# Nanobody substitutions against a bacterial toxin 50 domain

The target was a bacterial toxin 50 domain-containing protein, and the binder was a nanobody. Structures and outcomes alike were computed rather than measured, with every effect resting on a prediction model's assessment of the interface.

Target sequence: MAPGFPEALSARQSADEAIEAVQAADKAPDTTDATRGFFTPKIEEGKQGKHIPGHNNFMPGKSEFTHPDPQHLVDNFAGTGQPANNVPRGQPGFKERVDFGQIIGNYVDPSTGEKLPTTKGIIHYSKAGVHIVPARP

Starting nanobody: EVQLLESGGGLVQPGGSLRLSCAASGRTLSNSEMAWFRQAPGKERELVSEIEDDGDTEYADSVKGRFTISRDNSKNTLYLQMNSLKPEDTAVYYCNAFVVVGYGDEFYWGQGTLVTVSS

Modelled complex:
Amino acid sequence: MAPGFPEALSARQSADEAIEAVQAADKAPDTTDATRGFFTPKIEEGKQGKHIPGHNNFMPGKSEFTHPDPQHLVDNFAGTGQPANNVPRGQPGFKERVDFGQIIGNYVDPSTGEKLPTTKGIIHYSKAGVHIVPARP
Amino acid sequence: EVQLLESGGGLVQPGGSLRLSCAASGRTLSNSEMAWFRQAPGKERELVSEIEDDGDTEYADSVKGRFTISRDNSKNTLYLQMNSLKPEDTAVYYCNAFVVVGYGDEFYWGQGTLVTVSS
């Protein structure tokens, strides 16, 4: 099934529905250049810090984000993941599963405390920004 | 299996108050992120307020200062206190639970409870 079916996006990732709706395949300027850069999701440091060992906000028992640059991961991967819920993509409350292709930290099993290194995470979208939670590998 | 059941909706005049409840059954959700969403006729469902397992909260700008989300883990219940209601708050309100950290596939909605704000 070809990409470009907005309703089929639950099975295939598309970068941004708003951009697709604005232009056909041959049109530029792409809103991803200026407008997307202006609206590129930013890591919400307070929420990300809940998952970073050593951070003032760190909460023991949560999955641990250990990659040095969460903003870089968001810049390259936001919008590419598989939707984890049916909230419209990019809106507050949207969540997407992403395989970052490199270790980003440890998944922590909430029932056993077992820690597993993982390349996978969930990008959580809020009004103020986003944050990455390491997920089960 | 988790079930979410909303209650407390109804007809209220502008400036009035309502308290919504969402009782969860099937699993204790104390480790889950929970939220209230709403959907007005002809509009997409939007986040109203969200509460994390650690008690941290967020609010849509349109409801800040008027709405308060809370949870009672001993009763496995989520609440939304809605004060100073306006006609634009008219919507079906949905309870939502999303599994805390590492359970990104578990996502639950209630059936919704209608709130109508009109003179």

Numbering is sequential along each chain and follows no antibody scheme.

The starting design presented an acidic face to the target's lysines. In CDR2, Glu52, Asp53, Asp54, Asp56 and Glu58 formed salt bridges across target Lys47, Lys50 and Lys62. Glu33 in CDR1 paired with target Lys95, and framework Asp61 with target Lys127. In CDR3, Phe98 lay against target Ala84, Lys95 and His124, Asp105 paired with target Arg97, and Phe107 rested on target Asn85. Framework Phe37, Glu44 and Leu47 met target Val87, Pro88 and Pro92, respectively.

Each mutant was compared with its parent, the best design up to that point.

## 1. D54V and F107H

With D54V and F107H, the mutant ranked far lower than the starting design. Binder Asp54 had paired with target Lys50 and leaned on Met59, while binder Phe107 had covered target Asn85. Valine cannot form that salt bridge, a plausible cost, but the mutant could not be placed reliably and neither substitution was isolated.

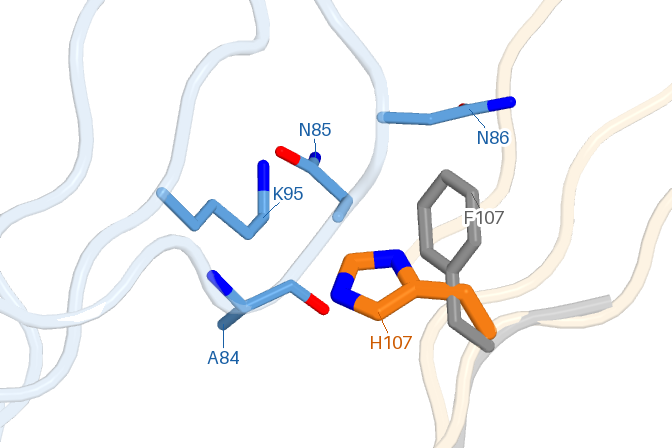
F107H laid onto the parent's pose, with the old side chain gray, the new one orange, and target Ala84, Asn85, Asn86 and Lys95 blue. Dashes in these pictures mark polar contacts in a single prediction; the description keeps to bonds found in a majority of the models.

## 2. E58Q and F107Y

E58Q and F107Y sent computed binding sharply down. Binder Glu58 had formed a salt bridge with target Lys47 while lying near the like-charged target Glu44. Glutamine removed the charge behind both interactions, and tyrosine added a hydroxyl to the ring at 107. No dependable pose emerged to show which mattered.

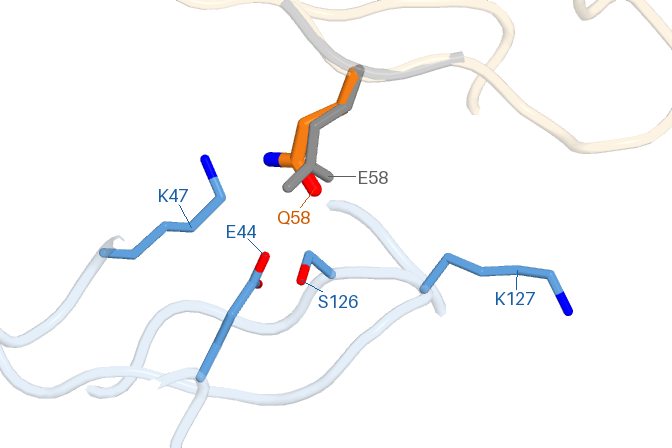
E58Q superimposed on the parent's pose, near target Glu44, Lys47, Ser126 and Lys127.

## 3. F98Y and D105R

The mutant carrying F98Y and D105R ranked far below the parent. Arginine put a positive charge where binder Asp105 had paired with target Arg97, and tyrosine added a polar group to the closely packed binder Phe98. Charge repulsion was a reasonable suspect, although the binding geometry was uncertain.

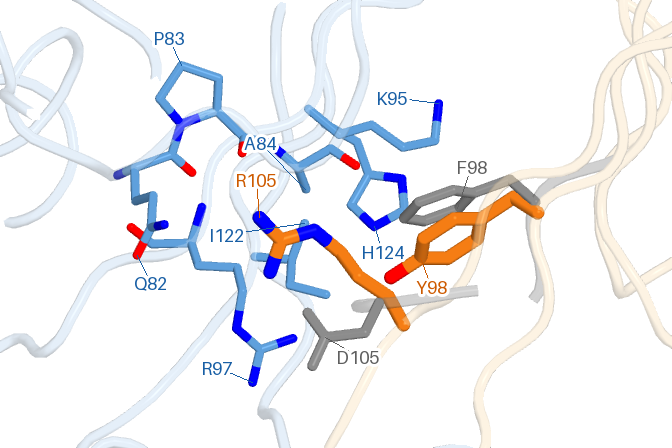
F98Y and D105R on the parent's pose, with target residues including Ala84, Lys95, Arg97 and His124.

## 4. D54Y, F98P, V101T and G102I

Computed binding fell steeply with D54Y, F98P, V101T and G102I. The binder gave up both the Asp54 charge facing target Lys50 and the Phe98 ring, and proline may also have distorted CDR3. Binder Val101 and Gly102 had only grazed the target around its Tyr107. Without a trustworthy pose, these effects could not be separated.

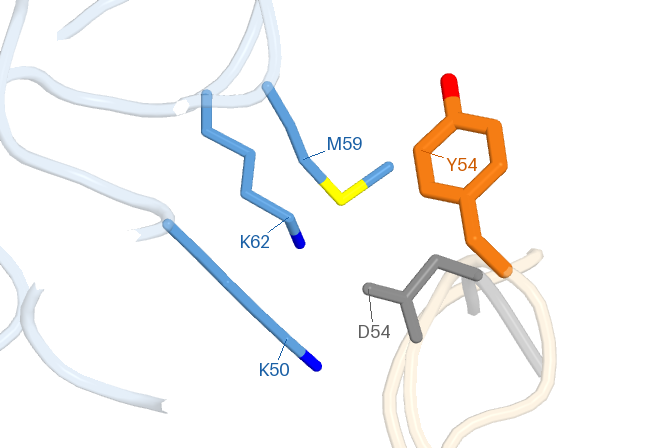
D54Y placed on the parent's pose beside target Lys50, Met59 and Lys62.

## 5. E58D and V100E

With E58D and V100E, the mutant ranked far higher and became the parent. Binder Val100 had made no steady contact, whereas Glu100 formed a salt bridge with target Arg97, lay against Ala135 and hydrogen-bonded to the Arg136 backbone. The shorter binder Asp58 kept the bridge to target Lys47 and remained near target Glu44.

The pose shifted, bringing binder Asp56 to target Lys47 and binder Asp105 against target Ala84. The new Glu100 contacts offered a likely explanation, but the gain belonged to the pair.

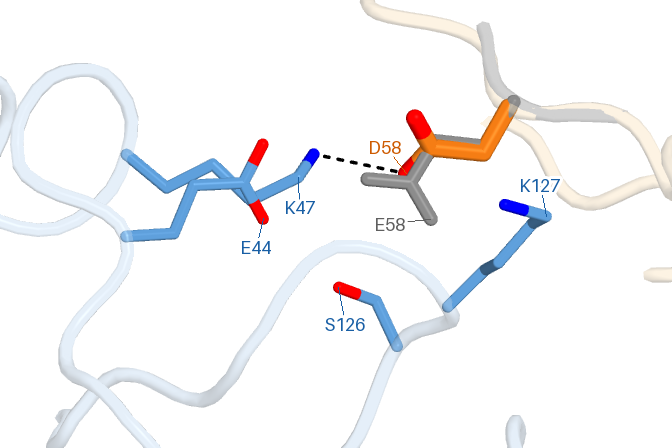
E58D among target Glu44, Lys47, Ser126 and Lys127.

## 6. F98Y and V101T

F98Y together with V101T lowered computed binding greatly. Binder Tyr98 still met target Lys95 and Ile122 but exchanged Ala84 for His124, while position 101 stayed at the fringe. The binder moved, losing contacts that included its Asp56 bridge to target Lys47. Both mutants containing F98Y had now fared badly, suggesting that the hydroxyl fitted poorly, though it was never tested alone.

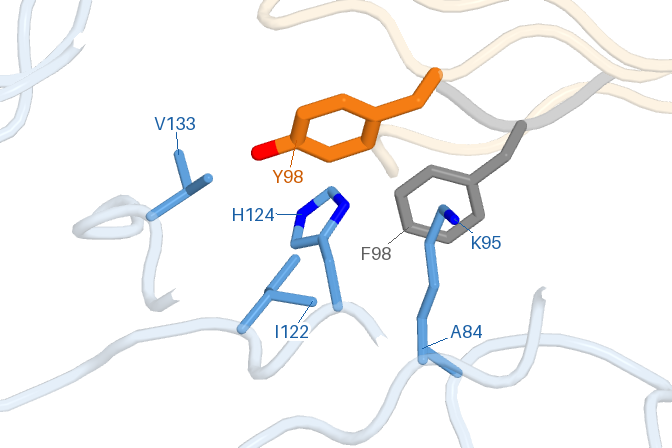
F98Y with target Ala84, Lys95, Ile122, His124 and Val133.

## 7. F107D

The single substitution F107D raised computed binding and was carried forward. Binder Phe107 had spread over target Ala84, Asn85 and Asn86. Aspartate kept the Asn85 contact and hydrogen-bonded to the Asn86 backbone. Binder Phe98 also reached target Asn85, and binder Trp109 traded a hydrogen bond to target Asn86 for packing.

A carboxylate may suit this polar loop better than a phenyl ring, enough to outweigh losses such as the bridge between binder Asp56 and target Lys47.

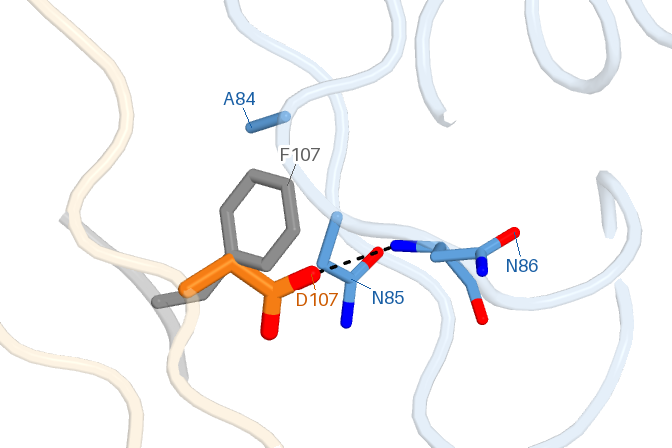
F107D beside target Ala84, Asn85 and Asn86, with the old binder laid onto the new pose.

## 8. N31L, E33L, D56E and D107R

Combining N31L, E33L, D56E and D107R gave a mutant that ranked far lower. In the parent, Asn31 had touched target Pro110, and Glu33 and Asp56 had paired with target Lys95 and Lys50. The substitutions removed the charge at 33 and reversed the one at 107, probably a poor match for this basic surface. The pose was too uncertain to confirm that reading.

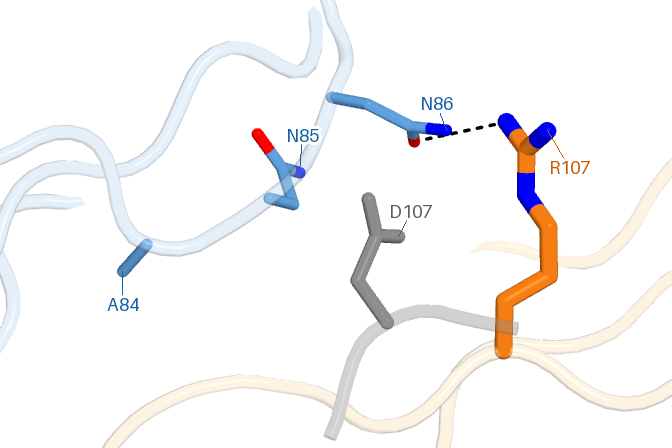
D107R with target Ala84, Asn85 and Asn86.

## 9. F98L

Computed binding went down with F98L alone. Binder Leu98 still touched target Ala84 and Lys95 but no longer reached Asn85 or Ile122. New polar contacts, from binder Glu33 to target His124 and binder Glu50 to target Lys95, did not make up the difference. The broad phenyl ring apparently filled this site better than a smaller, branched side chain.

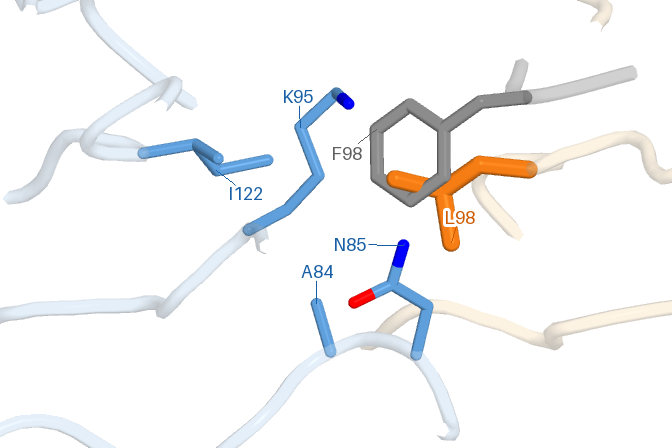
F98L among target Ala84, Asn85, Lys95 and Ile122.

## 10. G102F, G104N, D105E and D107Y

G102F, G104N, D105E and D107Y left the ranking about unchanged, and the parent was retained. Binder Glu105 preserved the salt bridge to target Arg97 and leaned on Ile122 instead of Ala84. Binder Tyr107 lost the backbone hydrogen bond but covered target Ala84, Asn85 and Asn86. Positions 102 and 104 stayed peripheral. Broader packing may have offset the missing bond.

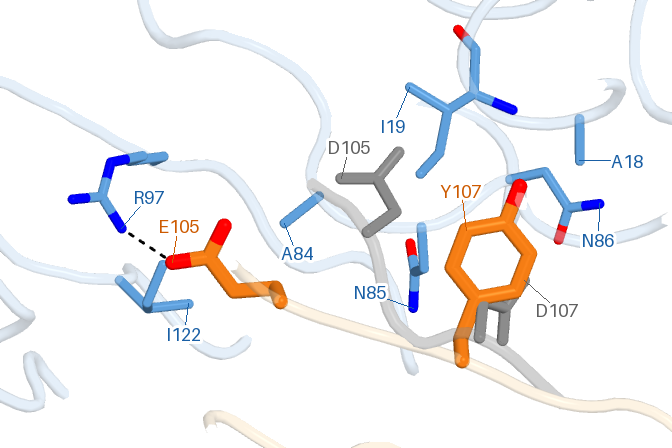
D107Y and D105E near target Ala84, Asn85, Asn86, Arg97 and Ile122, with the old binder laid onto the new pose.

## 11. D105G and D107G

The D105G and D107G mutant ranked lower than its parent. Binder Gly105 made a backbone hydrogen bond to target Arg97 in place of the salt bridge. Binder Gly107 only brushed target Ala84 and Asn85, and the bond to the Asn86 backbone disappeared. Lost side-chain contacts and a more flexible CDR3 could both have contributed.

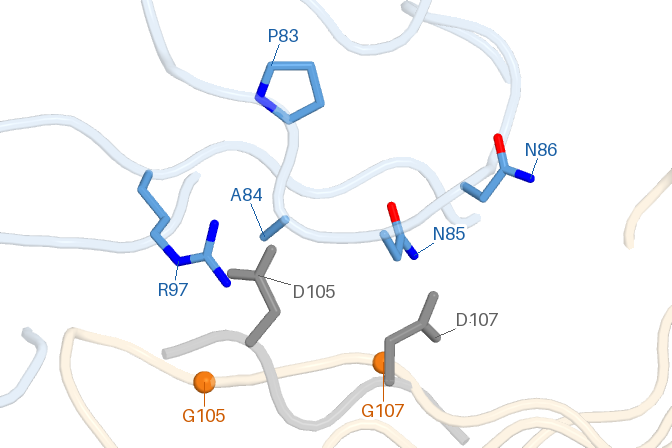
D105G and D107G beside target Pro83, Ala84, Asn85, Asn86 and Arg97.

## 12. S30R, E33Y, Y103G and G104E

With S30R, E33Y, Y103G and G104E, computed binding went up, and all four passed into the new parent. Binder Tyr33 gave up the salt bridge to target Lys95, settled against Lys95, His124 and His131, and hydrogen-bonded to His131. Binder Glu50 took over the pairing with that lysine. Binder Asp56 regained target Lys47, which binder Asp58 left for the backbone of target Lys127.

The other substituted positions made little or no contact. The rearrangement around position 33 and CDR2 may have produced the gain, but no single substitution could be credited.

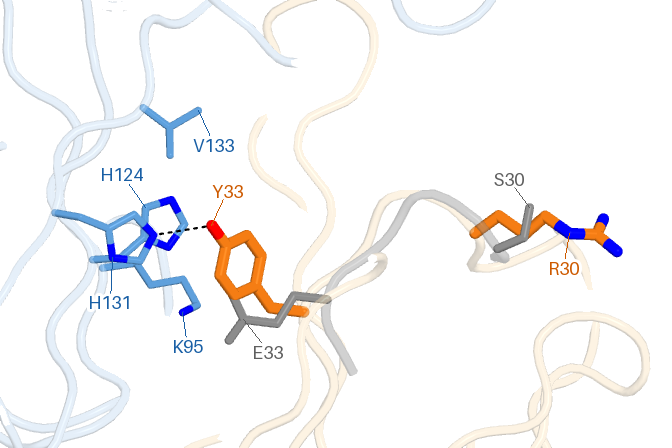
E33Y and S30R, shown with target Lys95, His124, His131 and Val133.

## 13. D58L

D58L made no appreciable difference to computed binding and was not kept. Binder Asp58 had rested on target Ser126 and Lys127 and bonded to the latter's backbone, whereas leucine merely skimmed target Lys47 and Ser126. Those aspartate contacts seemed dispensable in this parent, perhaps because other CDR2 acids already engaged target Lys47.

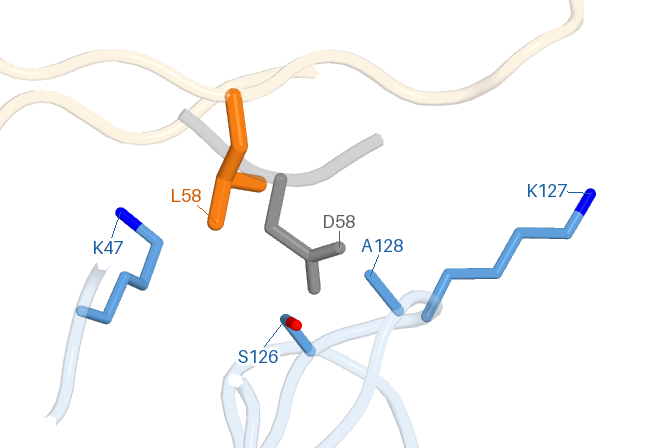
D58L near target Lys47, Ser126, Lys127 and Ala128.

## 14. G102H and D107E

The mutant with G102H and D107E ranked about level with the parent, which stayed in place. Binder Glu107 retained both the contact with target Asn85 and the hydrogen bond to the Asn86 backbone, suggesting that either acid could serve here. Binder His102, like the glycine before it, hardly reached target Arg136.

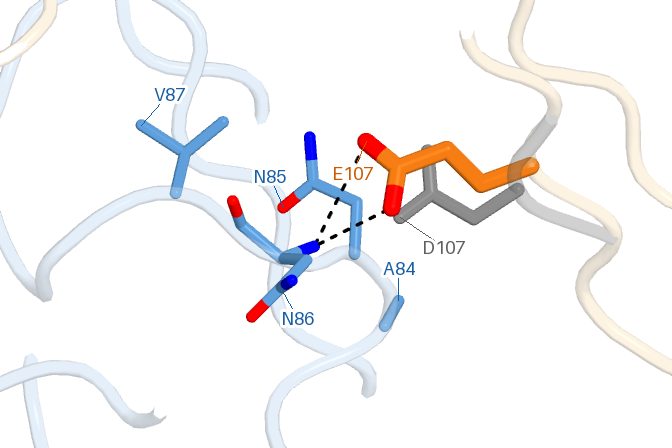
D107E alongside target Ala84, Asn85, Asn86 and Val87.

## 15. N31G, Y33R, D56Y and D58S

N31G, Y33R, D56Y and D58S drove computed binding far down. Binder Arg33 hydrogen-bonded to target His124 but brought a positive charge close to target Lys47. Binder Tyr56 and Ser58 made no lasting contact, and Gly31 lost the packing against target Pro110. In the shifted pose, binder Asp54 also parted from target Met59 and Lys62. A poorer charge match with the lysine patch was the likely cause.

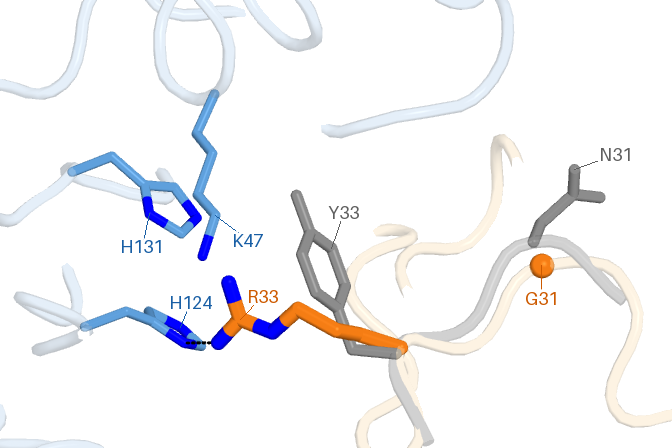
Y33R and N31G with target Lys47, His124 and His131, the old binder laid onto the new pose.

## 16. Y33N

After Y33N, computed binding held roughly steady, and the parent was kept. Binder Asn33 only lightly touched target Lys95 and His124 and lost the hydrogen bond to His131, while binder Asp58 returned to target Lys47. The tyrosine's contacts thus appeared unnecessary, which argued against attributing the gain in mutant 12 to its ring.

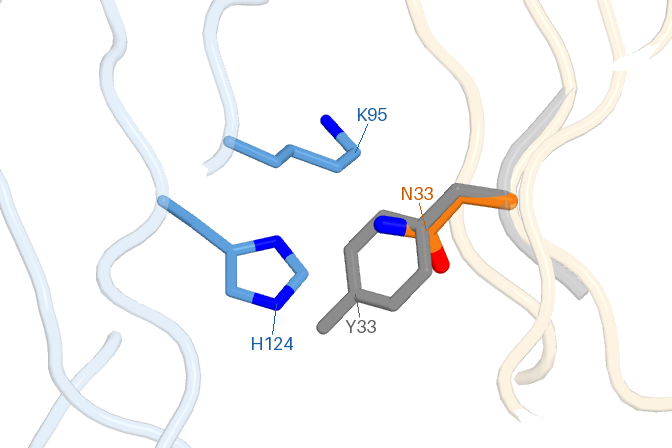
Y33N beside target Lys95 and His124, with the old binder laid onto the new pose.

## The final design

Mutant 12 was the best overall and ranked far higher than the start. It carried S30R, E33Y, E58D, V100E, Y103G, G104E and F107D, and its interface was predicted with confidence.

Final nanobody: EVQLLESGGGLVQPGGSLRLSCAASGRTLRNSYMAWFRQAPGKERELVSEIEDDGDTDYADSVKGRFTISRDNSKNTLYLQMNSLKPEDTAVYYCNAFVEVGGEDEDYWGQGTLVTVSS

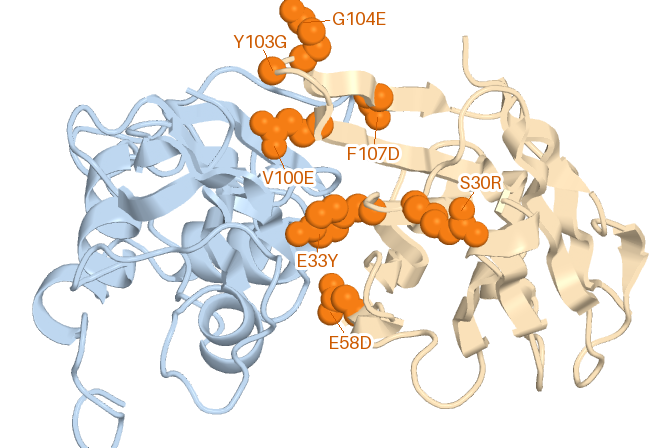
The whole final complex, with the target pale blue, the binder pale orange and side chains that differ from the start as orange spheres.

## What this target wants from a binder

The predictions favored an acidic binding face. Binder Glu52, Asp53, Asp54 and Asp56 served the patch of target Lys47, Lys50 and Lys62. Binder Glu50 paired with target Lys95, binder Asp61 with target Lys127, and the acids at binder positions 100 and 105 with target Arg97.

At binder position 98, phenylalanine was preferred to leucine in a direct comparison, and every mutant with tyrosine or proline there ranked far lower. At 107, aspartate reaching the target Asn86 backbone was favored over phenylalanine, while glutamate and tyrosine were tolerated in some combinations. Framework Phe37, Leu47 and Trp109 supplied packing along the target loop from Asn86 to Pro92 but were never varied.

Other binder positions were more forgiving in the later parents: 33 accepted tyrosine or asparagine, 58 accepted leucine, and 102 accepted bulky rings. The predictions disfavored designs that stripped the acids from 54 or 56, put glycine at both 105 and 107, or brought arginine to 33, 105 or 107. Those warnings all came from combined substitutions, so they support keeping the face acidic more firmly than they support any one position.